The target is ovarian tumor domain-containing deubiquitinating enzyme 9-like.

Target sequence: MQMEMLKIQGLLVPHYVVPIKGDGSCLFRALSFLMFNSQEQAPLVRRQIVQLVASDWHTFRTLSHDEYGNNYRSSANYLEEMSQPFCYGGYCELIAAARIYNFRFEVFRSGEMYADAGNHGRPVRRMRFTQDLSSGHFDAYVPK

Starting nanobody, numbered sequentially along the chain: EVQLVESGGGLVQAGGSLRLSCVASGITIEDDYLAWYRQPPGNERDWVATIVRGITLYADSVKGRFTVSRDNAKNTLYLQMNSLEPEDTATYYCWDAYNQIWGQGTLVTVSS

In silico complex, binder last:
Amino acid sequence: MQMEMLKIQGLLVPHYVVPIKGDGSCLFRALSFLMFNSQEQAPLVRRQIVQLVASDWHTFRTLSHDEYGNNYRSSANYLEEMSQPFCYGGYCELIAAARIYNFRFEVFRSGEMYADAGNHGRPVRRMRFTQDLSSGHFDAYVPK
Amino acid sequence: EVQLVESGGGLVQAGGSLRLSCVASGITIEDDYLAWYRQPPGNERDWVATIVRGITLYADSVKGRFTVSRDNAKNTLYLQMNSLEPEDTATYYCWDAYNQIWGQGTLVTVSS
Repeated sequence: MQMEMLKIQGLLVPHYVVPIKGDGSCLFRALSFLMFNSQEQAPLVRRQIVQLVASDWHTFRTLSHDEYGNNYRSSANYLEEMSQPFCYGGYCELIAAARIYNFRFEVFRSGEMYADAGNHGRPVRRMRFTQDLSSGHFDAYVPK
Repeated sequence: EVQLVESGGGLVQAGGSLRLSCVASGITIEDDYLAWYRQPPGNERDWVATIVRGITLYADSVKGRFTVSRDNAKNTLYLQMNSLEPEDTATYYCWDAYNQIWGQGTLVTVSS
């Protein structure tokens, strides 16, 4: 199991990398691992997130991004596209997850905080983001 | 000081029902991410059900048979288990993600 050092509040903190299956569902698989200790709940995670985003479209519309970086035009269009198992999730979906699960998620790239979602004071879960230009990948972190 | 204590496990025939309780002390569980996990003999801990705020979630293997709920006045998490099957045999644990604590577990044995 690979270990990486994360910069947290000026300190280097060791974490183990939990590899996530590299498909279009990797965000949802990482969240599934962090929430349910299994990647197998990724379809459940996707459904919950997509339903929340669509039901509160006013809040999430400007956060939503399709594969070209544009906001989705409607909640119906978002629901149709984002429900597909190979459609990548991003920051919009992470914010929705933080609201659903009442957690704080911190995403690291190359050992440094890249993005975060959720209220301070909530339990924290951490993810690794690895970017190859056209498709990012998420893995999970577990503290040593 | 901070504890989760499960109870309500036991021996039950297939098709029967049990209600598990998880009483929290030293903390308030009202808005926490609370979950039930189970560990079948010789196996890993598997997720069963989650309650967080007003949302309940269930593993496919228990959906429709199990119900998770909470009673904030009693600071207690419940798992109502109906239509029990032998494969439900496991030690059942409650988990509070906010406080990062597990209960000690309660054994459920379902005989055929």

All structures here are computed, and every outcome reflects a predicted interface score rather than a measured affinity.

## Step 1: Y to W at position 33

Replacing Y with W at position 33, in CDR1, scores far below the starting design, which remains the baseline. Binder Y33 lies against target Y101 and F103 and hydrogen bonds to the backbone of target M35. With tryptophan, the binder cannot be placed reliably on the target. The fused rings may be too large for a space that accommodates a single ring.

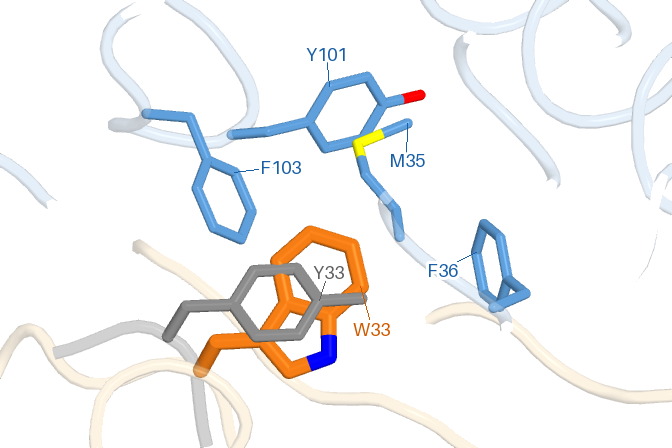
Y to W at binder position 33, with the old side chain in gray, the new one in orange, and target M35, F36, Y101 and F103 in blue. Dashes in these pictures mark polar contacts in a single prediction; some don't hold up in repeat predictions, and the text doesn't count them.

## Step 2: Y to L at position 98

In CDR3, Y to L at position 98 is expected to hurt badly, so the tyrosine stays. Binder Y98 rests on R122 and P123 in a target loop, whereas the leucine variant has no dependable binding geometry. Aromatic rings often pair well with proline and arginine, and leucine probably lacks the flat face and reach this surface calls for.

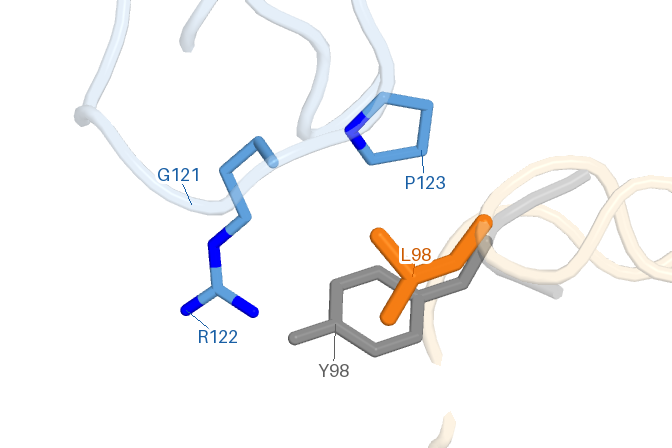
Y to L at binder position 98, overlaid on the baseline pose beside target G121, R122 and P123.

## Step 3: I to L at position 55 and Q to Y at position 100

Together, I to L at position 55 in CDR2 and Q to Y at position 100 in CDR3 score above the baseline, and both are carried forward. Binder I55 sits against target I100, while L55 only grazes target Q48 and I100. Binder Q100 hardly reaches target R125, but Y100 lies along it and hydrogen bonds to it. Nearby, binder Y98 gains contact with target N102, including hydrogen bonds to its backbone and side chain. The new contacts center on CDR3, but neither replacement can be credited on its own.

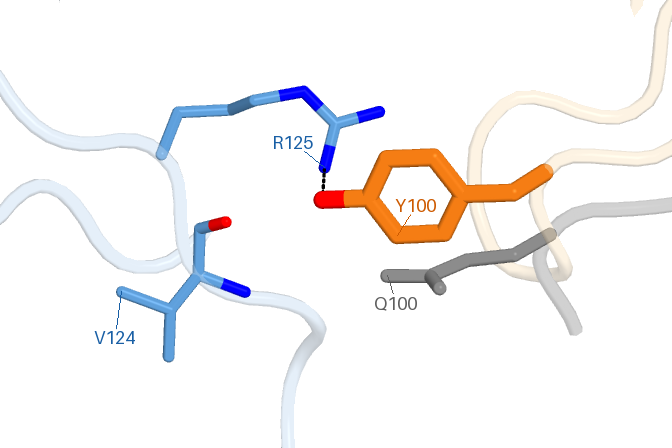
Q to Y at binder position 100, with target V124 and R125.

## Step 4: Y to D at position 33

With Y to D at position 33, the design scores far below the new baseline and is set aside. The tyrosine touches target M35, Y101 and F103 and hydrogen bonds to the M35 backbone; the aspartate variant yields no trustworthy complex. A short, charged side chain would likely leave this largely nonpolar site unfilled and be costly to remove from water.

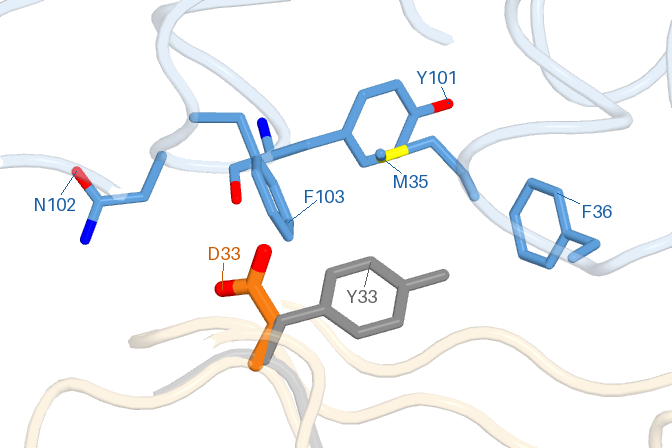
Y to D at binder position 33, superimposed on the baseline pose with target M35, F36, Y101, N102 and F103.

## Step 5: Y to F at position 33

The replacement of Y with F at position 33 is expected to help greatly and enters the baseline. Phenylalanine keeps the ring against target M35, Y101 and F103 while giving up the hydrogen bond to the M35 backbone. Elsewhere, binder W95 meets target N37, and the backbone of binder Y98 hydrogen bonds to target R125. Binder R53 and Y98 lose hydrogen bonds to target N102.

Only a hydroxyl has been removed. It plausibly costs more in crowding or burial than its hydrogen bond repays, so that the neighboring residues settle better without it.

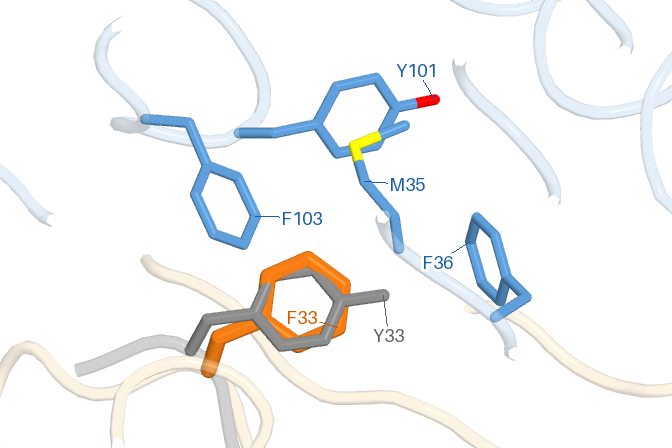
Y to F at binder position 33, among target M35, F36, Y101 and F103.

## Step 6: L to M at position 57

Changing L to M at position 57, in CDR2, scores below the baseline, and leucine is retained. Both side chains contact F36, L44 and Q48 on the target's helices, and the variant even adds contact between binder L55 and target Q48. These contacts do not explain the decline. One possibility is that the more flexible methionine pays a greater price to hold the same position.

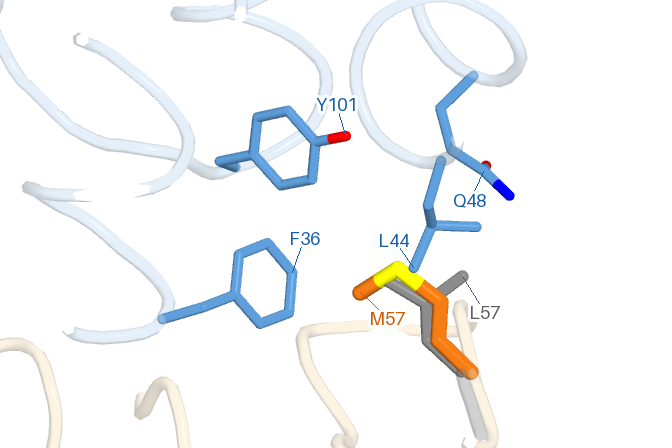
L to M at binder position 57, with target F36, L44, Q48 and Y101.

## Step 7: Y to Q at position 100

Y to Q at position 100 restores the starting residue and scores above the baseline, so this design takes its place. Glutamine lies against target R125 without the hydrogen bond that tyrosine makes, a change that offers no clear reason for the gain. With binder F33 and L55 present, tyrosine is evidently unnecessary here. A replacement accepted as half of a pair is worth retesting once the interface has changed.

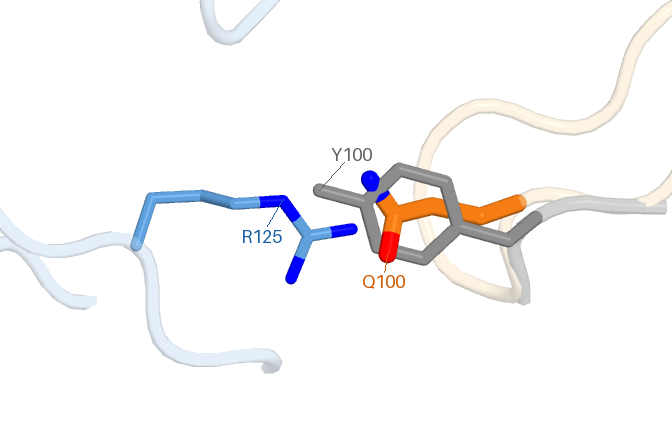
Y to Q at binder position 100, next to target R125.

## Step 8: R to Q at position 53

In CDR2, R to Q at position 53 scores about level with the baseline, which keeps its arginine. Both residues hydrogen bond to the backbone of target R99 and touch target N102. Glutamine also bonds to the backbone of target I100, without apparent benefit. This suggests that the positive charge is dispensable when a neutral polar side chain can reach the same backbone.

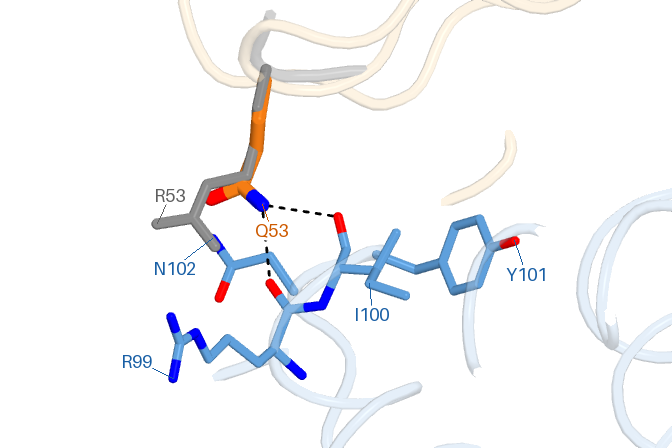
R to Q at binder position 53, alongside target R99, I100, Y101 and N102.

## Step 9: D to E at position 31

Little change is expected from D to E at position 31, in CDR1, and it is not adopted. In this baseline binder D31 only brushes target R122, and E31 makes no consistent contact with the target. Lengthening an acidic side chain at the fringe of the interface seems to matter little.

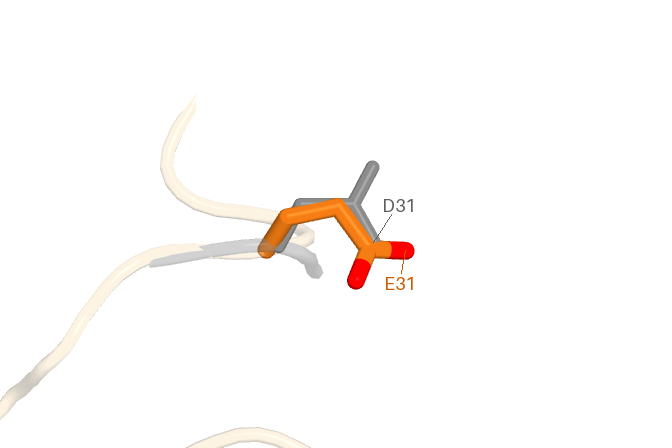
D to E at binder position 31, with no target residue near enough to be drawn.

## Step 10: Y to N at position 98

Replacing Y with N at position 98 scores far below the baseline, so Y98 remains. The tyrosine spans target N102, F103 and P123 and hydrogen bonds to the backbone of target Y101, while its own backbone bonds to target R125. Asparagine preserves only the P123 contact, and binder Y37 loses its hydrogen bond to target N37.

New hydrogen bonds to target N102, from binder R53 and the backbone of binder D31, do not make up the difference. Taken with the leucine result, this points to a need for tyrosine's long aromatic side chain.

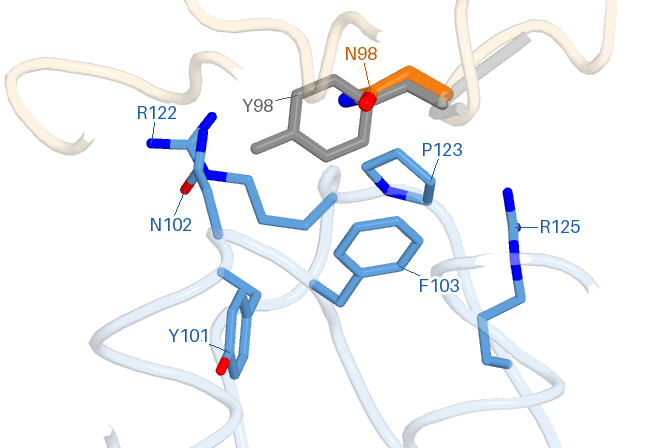
Y to N at binder position 98, with target Y101, N102, F103, R122, P123 and R125.

## Step 11: F to I at position 33

F to I at position 33 is expected to hurt severely and is dropped. Where phenylalanine nestles among target M35, Y101 and F103, isoleucine leaves the binder's placement uncertain. Hydrophobicity alone appears insufficient, perhaps because a shorter, branched side chain cannot meet the target's aromatic residues as a flat ring does.

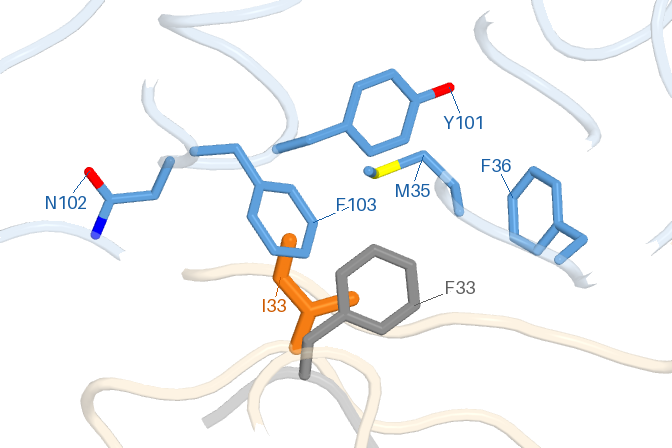
F to I at binder position 33, near target M35, F36, Y101, N102 and F103.

## Step 12: T to I at position 50

The variant with T to I at position 50, in CDR2, scores far below the baseline, and threonine stays. Either residue touches target F36, and the losses appear elsewhere: binder L57 parts from target F36, and binder Y37 no longer hydrogen bonds to target N37. The larger isoleucine may act as a wedge that holds these neighbors away from the target.

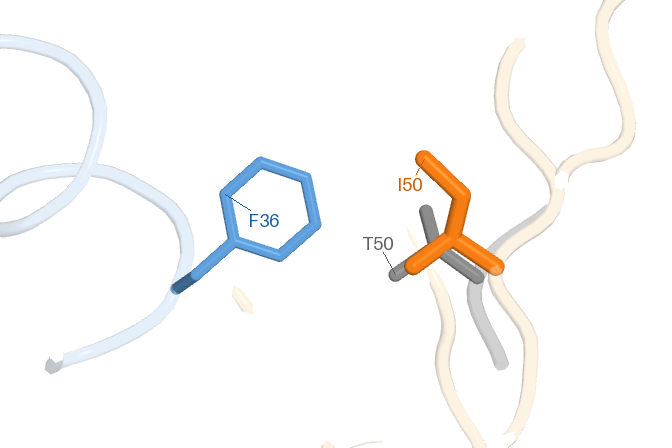
T to I at binder position 50, beside target F36.

## Step 13: R to S at position 53 and A to W at position 97

Combining R to S at position 53 with A to W at position 97, in CDR3, is expected to hurt greatly, and neither is kept. In the baseline, binder R53 reaches target N102 and the backbone of target R99, while the backbone of binder A97 hydrogen bonds to target R125. The variant has no reliably modelled arrangement. Serine may be too short, or tryptophan too bulky where the loop runs close to the target, but their effects cannot be separated.

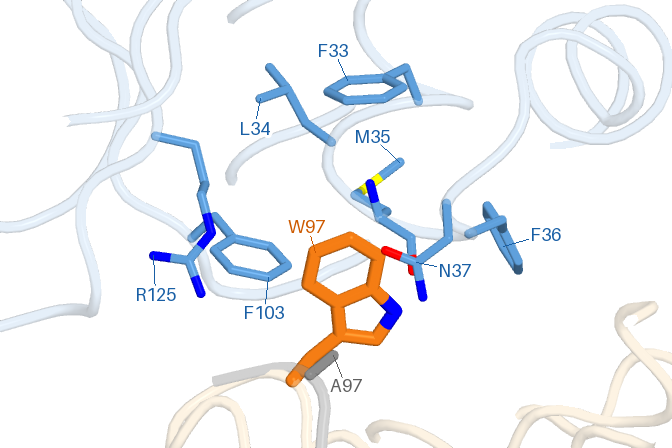
A to W at binder position 97, overlaid on the baseline pose with the target's F33, L34, M35, F36, N37, F103 and R125.

## Step 14: F to L at position 33 and T to N at position 50

F to L at position 33, paired with T to N at position 50, scores far below the baseline, which is unchanged. Binder L33 retains target M35 and F103 but trades Y101 for F36, and binder N50 touches target F36 as threonine does. Binder W47 and L57 both lose target F36, and the hydrogen bond from binder Y37 to target N37 disappears. The fit around this helix end seems disturbed, much as in step 12, though either replacement could be responsible.

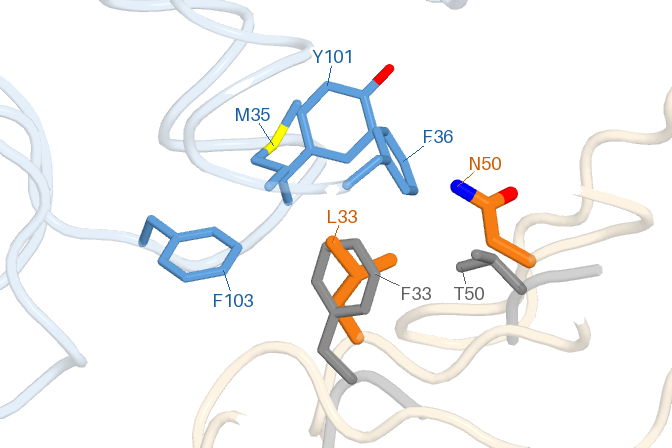
F to L at binder position 33 and T to N at position 50, with target M35, F36, Y101 and F103.

## Step 15: R to P at position 53

Changing R to P at position 53 is expected to hurt, so arginine is retained. Proline has no lasting contact with the target, forfeiting both the hydrogen bond to the target's R99 backbone and the contact with its N102. Binder V52 also comes away from target Y101. Unlike glutamine, proline cannot donate a hydrogen bond, and its constrained backbone may reshape CDR2.

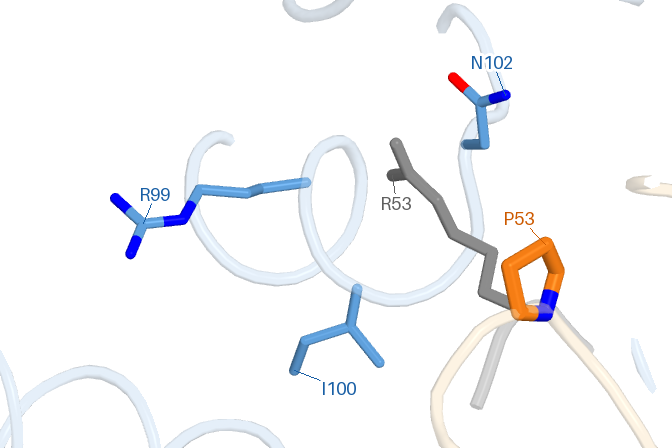
R to P at binder position 53, with target R99, I100 and N102.

## Step 16: F to W at position 33 and L to E at position 57

A design carrying F to W at position 33 and L to E at position 57 scores far below the baseline and is discarded. Binder F33 normally meets target M35, Y101 and F103, and binder L57 meets target F36, L44 and Q48; the variant's placement is too uncertain to assign contacts. Tryptophan alone fares poorly in step 1, and glutamate would bring charge to a mostly nonpolar patch, so both may contribute.

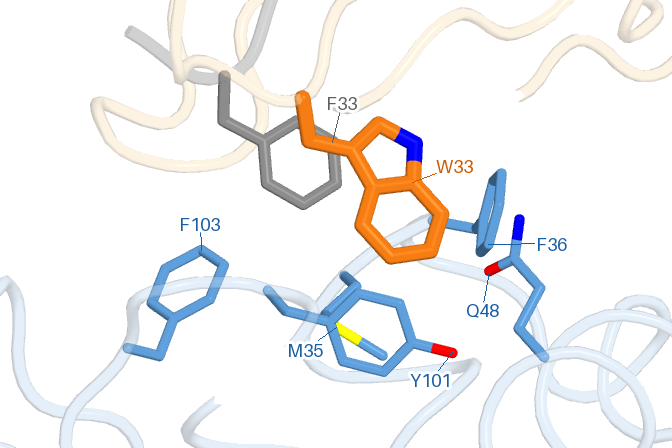
F to W at binder position 33, with target M35, F36, Q48, Y101 and F103.

## The final design and what the predictions favor

The best design is the baseline from step 7, which scores far above the start and has a confidently predicted interface. It differs by Y to F at position 33 and I to L at position 55, of which only the first is tested alone.

Final sequence: EVQLVESGGGLVQAGGSLRLSCVASGITIEDDFLAWYRQPPGNERDWVATIVRGLTLYADSVKGRFTVSRDNAKNTLYLQMNSLEPEDTATYYCWDAYNQIWGQGTLVTVSS

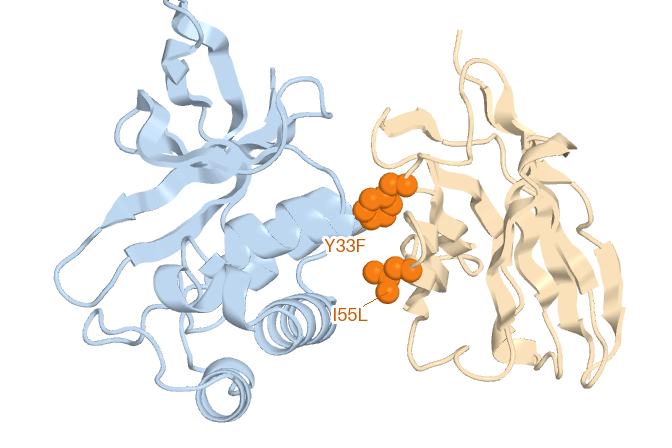
The whole final complex, with the target in pale blue, the binder in pale orange, and the side chains that differ from the start as orange spheres.

The predictions favor an interface built around binder positions 33 and 98. Position 33 does best with phenylalanine, a plain aromatic ring set against target M35, Y101 and F103. Position 98 favors tyrosine, which bridges the target's Y101 to F103 stretch and P123.

Around target F36, the preferred binder residues are a small threonine at 50 and leucine at 57. Position 53 suits a long hydrogen bond donor, arginine or glutamine, that reaches the backbone of target R99. Glutamine is preferred to tyrosine at 100 in the final setting, and position 31 accepts either acidic residue. The binder's framework contributes too, with Y37 bonding to target N37 and the F36 backbone, and W47 covering target F36, Q41 and L44, although neither position is varied.

The predictions argue against larger, charged or aliphatic residues at 33, leucine or asparagine at 98, added bulk at 50, methionine at 57 and proline at 53. They also caution against choosing a residue just because it adds a hydrogen bond: at both 33 and 100, the design scores higher after giving one up.